Side-chain substitutions in a nanobody against a tail assembly chaperone

The target is the tail assembly chaperone of an unclassified Bingvirus: MAVIKKEITFTNIDGEEVTEEWWFGLEPSDVVDMEIAHLPNPAQYLMQIMEDHDSRALLELWRELMWRSAGKRVGKLFVKDEATLREFKYGGAYNAIFSEVCSSDDIGAAFFTSILPENIQQKIKEETNQEFTEQQLLEMSDEDFDRIAGTDTKKMSQQHFMIAYQRRSRKLGKTA

The starting nanobody, numbered sequentially along its chain, is: EVQLVESGGGLVQAGGSLRLSCVASGITLSGFGRAWYRQPPGNERDWVATIAFWLTLYADSVKGRFTVSRDNAKNTLYLQMNSLEPEDTATYYCWDYRNRIWGQGTLVTVSS

Modelled complex:
């Protein structure tokens, strides 16, 4: 179970600045519950959001992810019951953390990645560090590759270096 | 003051490649989502690709040929377009879901 802790500072209803400890994590059952909530065809739902450039619907999707992940630590338990969610939504913590994750791509990406199951986190980290697929990097023109990866092999990422080597080998290999 | 500026469009032959850029200025890009749309001549804007936090999505017509990416340090969204077809001819726009703003577009013409 991938669960992260956040210390969230906000001004409460009494005007006091407080700092609360909140924990975040999505379990497989949370993912299934989200799929059910968006009808049996979640791919069609996402497509409609994209086709309509529906900022409101996309915002609600990110909010739902955060709400379904939020909980409290009680001893060794990670508690995400209805009362805990009410406290998160309406106590001030939700507004503070949601505003923070929305203020920066790096903060938001780190947060929304960290609440996912660990195998999904690892897949995302690999894809985020690679703007193009290996096949795309192999097939693009030399000019495009040089622009993306640079020409100084000492400054290339390990992935770009391996692709550069493969591209050179292909040019030297077969021209018949 | 606050704007998205696309660049990298031009005339290219079928089978060719182009890389589009969208530079944001006057705004902090959020992770909610940034996207590419395209408007073929005489038609409405069609969705092309979206990147939001860890999520990337593509229209079926471009899947496998186009790749959306971002460089947060440069406040820039990219669209790598490979294996271009005449049907890809359009003005390409970037869209920011958080701020609900469009860029002014960059024209891509793919000749056969």

Binding is judged from predicted interfaces, so structures and outcomes alike are computed rather than measured.

The first trial makes R100->E in the binder's CDR3, where the arginine rests against target S55. The variant looks, in prediction, like a far worse binder than the starting design, which remains the current lead. It cannot be placed reliably on the target, and the contact with S55 does not explain why reversing the charge costs so much.

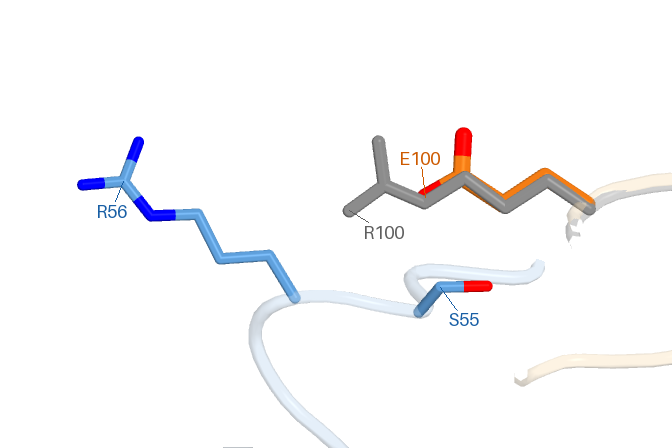
R100->E laid onto the earlier pose near target S55 and R56, with the old side chain gray, the new one orange and target residues blue. Only one of the repeated predictions is pictured each time, with dashes for its possible hydrogen bonds; some don't hold up in repeat predictions, and the text doesn't count them.

Trial 2 combines F53->W, W95->V and Y97->H. In CDR2, F53 lies against target W62, G108, A109 and F112. In CDR3, W95 meets target H53, while Y97 touches target H53, D54, S55 and L58 and makes a backbone hydrogen bond to S55. Under these substitutions, predicted affinity moves sharply downward. No dependable binding arrangement emerges, and the loss cannot be assigned to any one change.

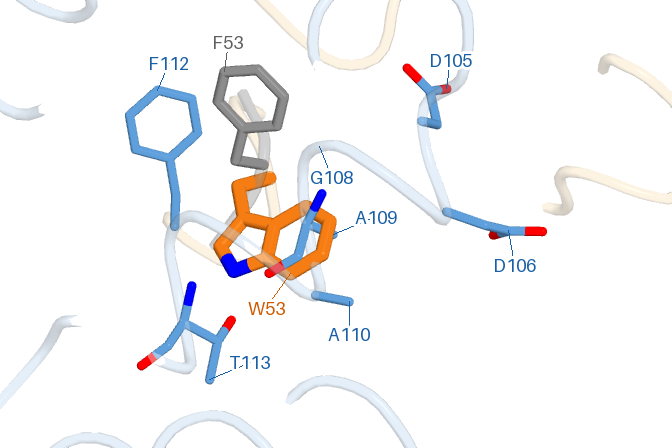
F53->W laid onto the earlier pose, near target G108, A109 and F112.

Trial 3 joins F53->M and Y97->V with F32->V in CDR1, where F32 contacts target L59 and W62. The predicted result is a steep decline from the current lead, with no well-defined complex. Removing three aromatic rings probably leaves nonpolar surface poorly covered, although their separate roles are unresolved.

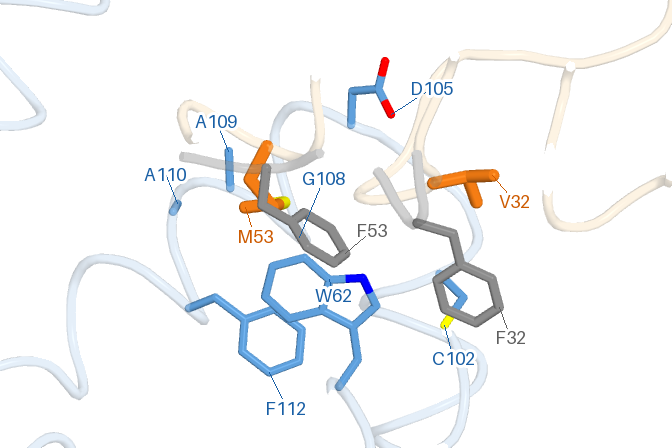
F53->M and F32->V laid onto the earlier pose, near target W62, C102 and F112.

Trial 4 makes F32->Y alone, adding a hydroxyl to the ring beside target L59 and W62. The interface is expected to become much weaker. The binder's placement is now uncertain, perhaps because this nonpolar site offers the hydroxyl neither room nor a partner.

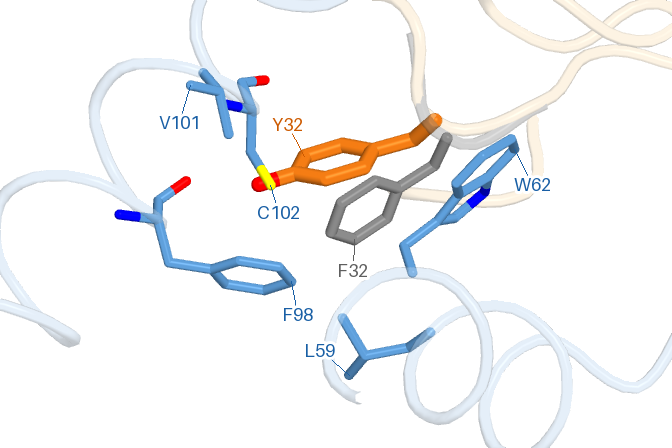
F32->Y laid onto the earlier pose, among target L59, W62, F98, V101 and C102.

Trial 5 makes R98->F in CDR3, where the arginine only grazes target C102. The predicted effect on binding is favorable, and the variant becomes the current lead. The binder shifts, its new ring lies against target L59 and C102, and its F53 reaches target V101. A flat, uncharged ring probably suits this hydrophobic patch better than arginine does.

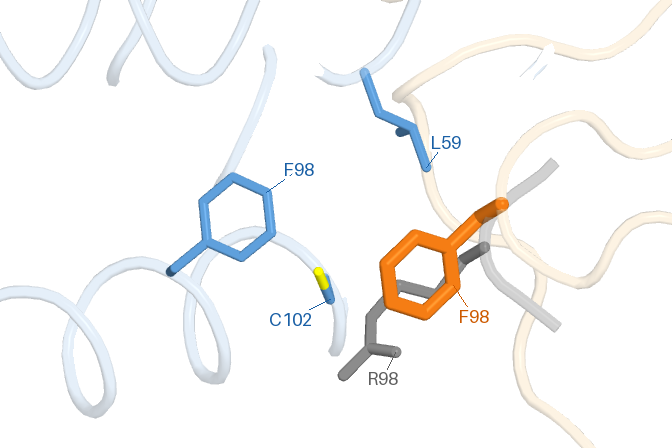
R98->F in the binder, beside target L59, F98 and C102.

Trial 6 makes W95->Q, replacing the indole that lies against target H53. With this substitution, predicted affinity falls steeply. The glutamine merely brushes target S55, and as the binder moves, its framework Y37 loses a hydrogen bond to the backbone of target M50. The broad ring may both cover the histidine and hold neighboring contacts in register.

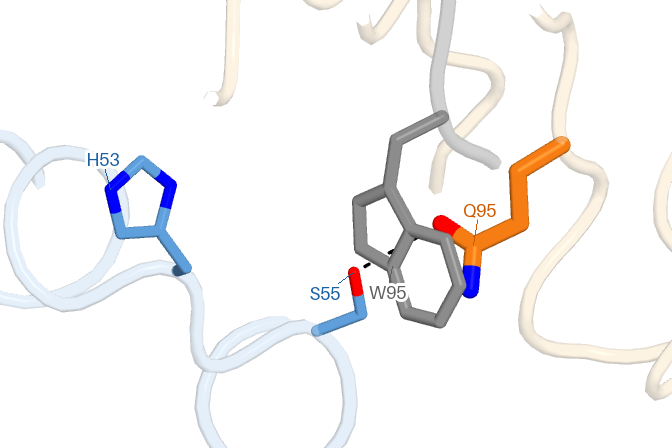
W95->Q with target H53 and S55.

Trial 7 changes a stretch of CDR3 with W95->N, D96->H and Y97->V. Binder W95 contacts target H53, binder D96 skims target S55, and binder Y97 spans target M50, H53, D54, S55 and L58. The modelled variant looks like a much poorer binder than the current lead and has no reliable position on the target. Loss of the two rings is a plausible cause, but the substitutions are not separated.

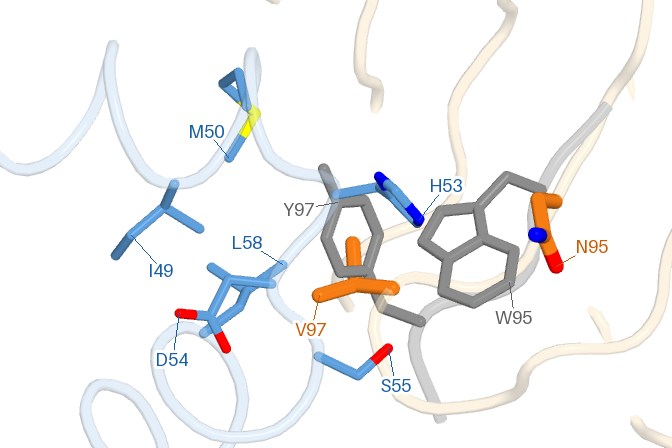
Y97->V and W95->N laid onto the earlier pose, near target M50, H53, S55 and L58.

Trial 8 makes W54->Y in CDR2, where the tryptophan covers target W62, F112, T113, L116 and I124. Computed affinity moves downward. In a shifted complex, the tyrosine keeps target F112 and L116 and adds A109 and Q121, but gives up the rest. The smaller, more polar ring seems less able to span this largely hydrophobic surface.

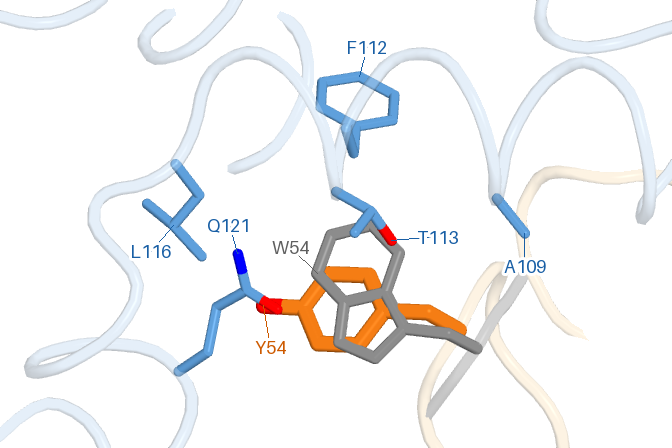
W54->Y with the old binder laid onto the new pose, near target A109, F112, L116 and Q121.

Trial 9 makes G33->N in CDR1, at a glycine that scarcely reaches target L58. The prediction is a large decline from the current lead. The asparagine does contact L58, but the binder moves, its F32 loses a backbone hydrogen bond to target W62, and its A52 parts from that same residue. Glycine may be what lets the loop sit close.

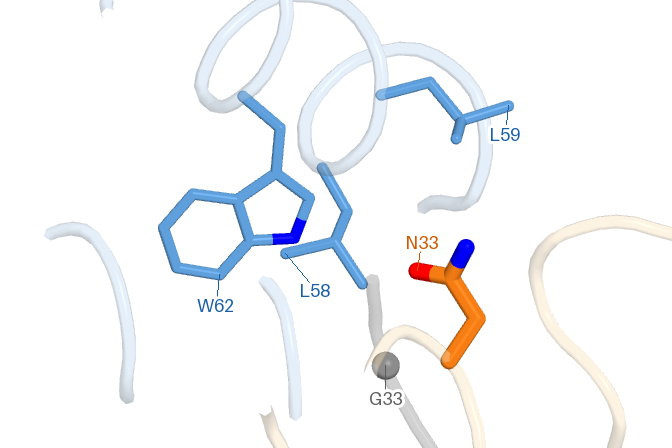
G33->N with target L58, L59 and W62.

Trial 10 makes F98->L in the binder, replacing the ring against target L59 and C102. The interface is predicted to become neither appreciably stronger nor weaker, so the current lead keeps phenylalanine. Leucine retains the L59 contact, suggesting that aromaticity is not essential here.

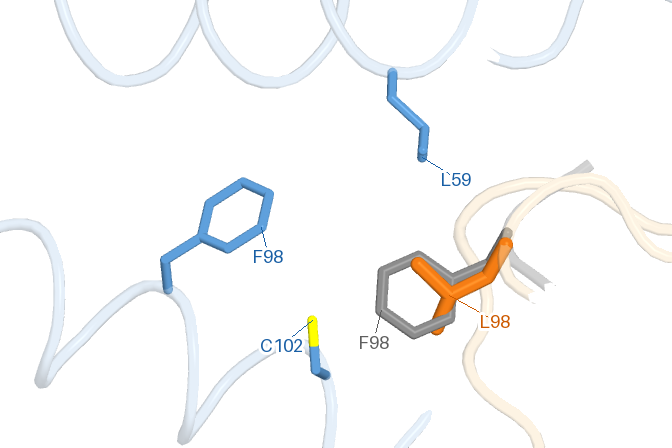
F98->L in the binder, beside target L59, F98 and C102.

Trial 11 makes F98->I at the same binder position, next to target L59 and C102. The computed effect on binding is strongly unfavorable. Isoleucine also touches L59, but the binder shifts. The contacts alone do not explain the contrast with leucine; branching next to the backbone may strain the loop.

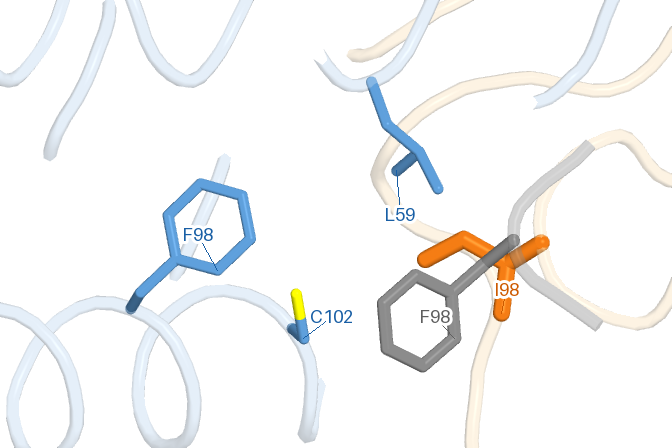
F98->I in the binder, beside target L59, F98 and C102.

Trial 12 makes W54->A, putting a methyl group in place of the ring that reaches from target W62 to I124. Predicted affinity drops. Alanine makes only glancing contact with target A109 and T113, and the binder resettles. New contacts elsewhere apparently do not make up for the uncovered hydrophobic surface.

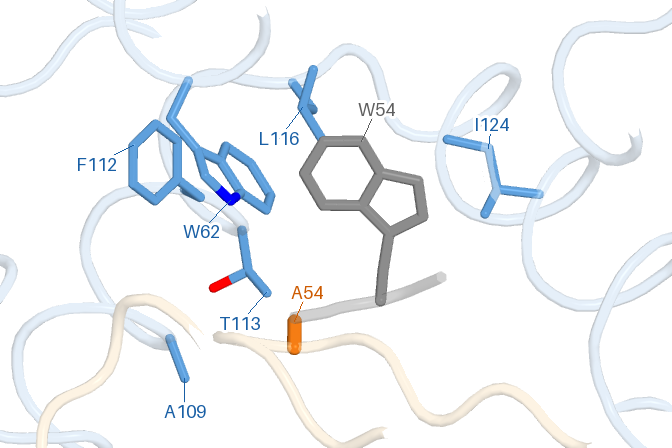
W54->A with target W62, A109, F112, T113, L116 and I124.

Trial 13 makes W54->D, replacing the same ring over target W62, F112 and L116. In prediction, this variant looks like a far worse binder than the current lead, and no credible complex forms. Burying a carboxylate among nonpolar side chains is probably costlier than leaving the space empty.

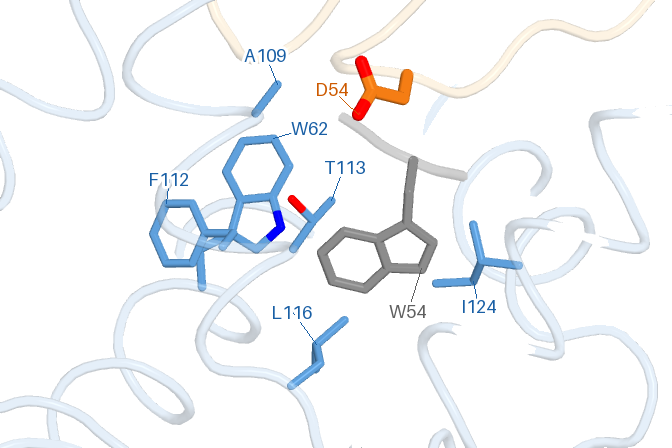
W54->D with target W62, F112, L116 and I124.

Trial 14 makes F53->Q, at the ring surrounded by target W62, V101, G108, A109 and F112. Modelled affinity moves far downward, and the binder's position becomes uncertain. A flexible polar amide is probably a poor match for this nonpolar site.

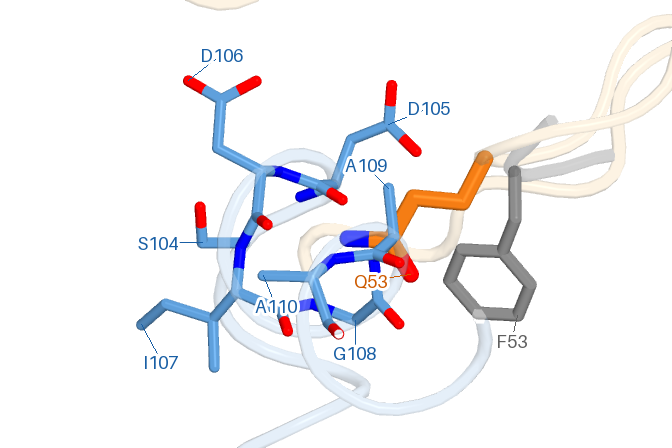
F53->Q laid onto the earlier pose, near target D105, G108 and A109.

Trial 15 combines I51->R and T56->I, at CDR2 positions with no consistent target contact, with R100->E beside target S55. The prediction is an improvement over the current lead, and all three substitutions are carried forward. In the shifted complex, binder R51 forms salt bridges with target D105 and D144, though it also approaches the positive target R147. Binder I56 meets target F132 and D144, and binder E100 still touches S55. The new CDR2 contacts plausibly supply the gain, since R100->E alone fares badly, but neither CDR2 substitution can be credited individually.

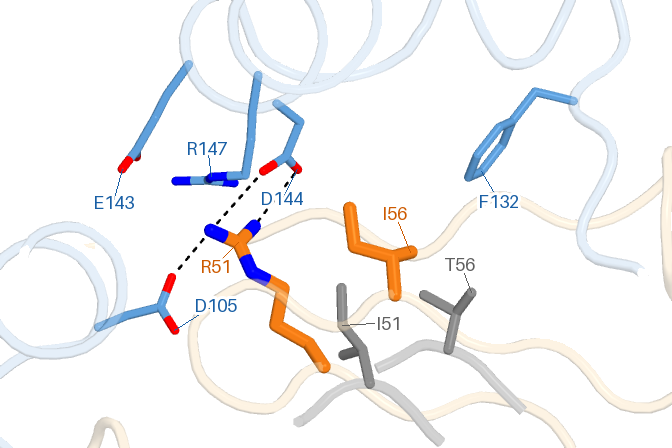
I51->R and T56->I with target D105, F132, D144 and R147.

Trial 16 makes Y97->I, at the tyrosine spanning target M50, H53, D54, S55 and L58. The interface is expected to become far weaker. Of these partners, isoleucine keeps only M50 and S55, and the backbone hydrogen bond to S55 disappears as the binder shifts. The long ring seems necessary to bridge this stretch of loop and helix.

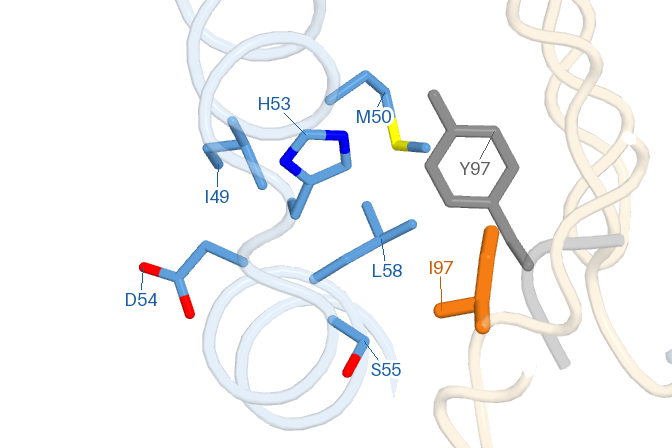
Y97->I with target M50, H53, D54, S55 and L58.

Trial 17 makes R51->F, replacing the arginine that pairs with target D105 and D144 near R147. The predicted effect on binding is highly unfavorable. Phenylalanine finds no lasting partner, the binder moves, and its I56 loses target F132 and D144. This suggests that a positive charge helps hold CDR2 against the acidic residues.

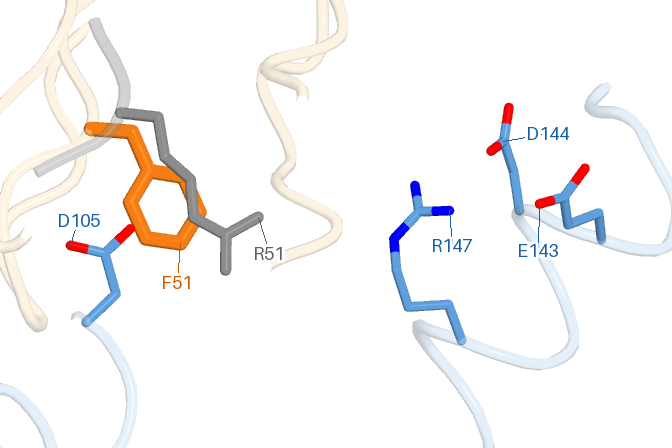
R51->F with target D105, E143, D144 and R147.

Trial 18 makes R51->K, replacing the same arginine between target D105, D144 and R147. With this substitution, predicted affinity climbs, and the variant becomes the current lead. Lysine keeps the salt bridge to D105, gives up the one to D144 and no longer lies close to R147. Binder F53 regains target A109, while binder I56 loses its contacts. Keeping a salt bridge without the nearby repulsion may explain the gain.

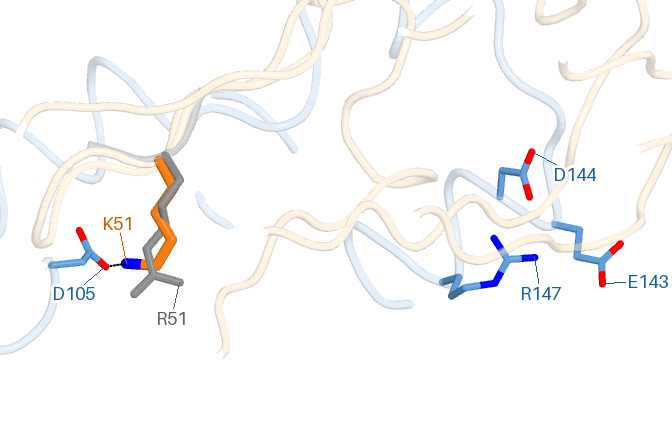
R51->K with target D105, E143, D144 and R147.

The best design overall carries I51->K, T56->I, R98->F and R100->E. It is predicted to bind far better than the starting nanobody, through a confidently modelled interface.

Its sequence is: EVQLVESGGGLVQAGGSLRLSCVASGITLSGFGRAWYRQPPGNERDWVATKAFWLILYADSVKGRFTVSRDNAKNTLYLQMNSLEPEDTATYYCWDYFNEIWGQGTLVTVSS

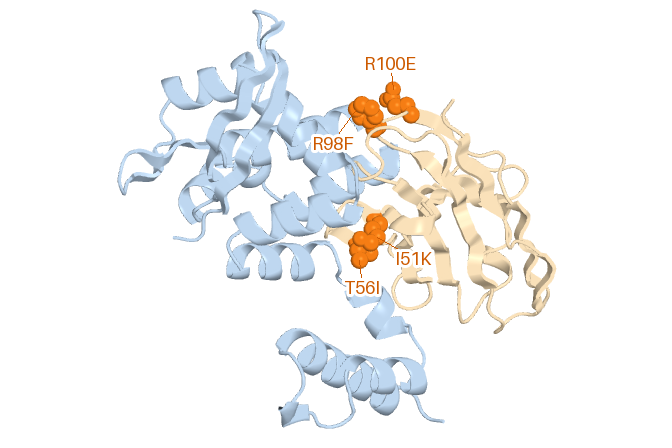
The whole final complex, with the target pale blue, the binder pale orange and the side chains that differ from the start as orange spheres.

For this target, the predictions favor a binder with an aromatic core. Binder F32, F53 and W54 cover the hydrophobic helical surface around target L59, W62 and F112, while binder W95 and Y97 hold the region around target H53. Beside this core they favor a positive residue at binder position 51, lysine over arginine, to pair with target D105. Binder position 98 does best with phenylalanine or leucine, although its direct contacts do not persist in the final complex. The individual value of binder I56 and E100 remains unsettled.

The predictions argue against shrinking the core rings or making them more polar, and at binder position 54 a negative charge is especially costly. They also disfavor a hydroxyl on the ring at 32, asparagine in place of glycine at 33, phenylalanine at 51, isoleucine at 98 and glutamate introduced alone at 100.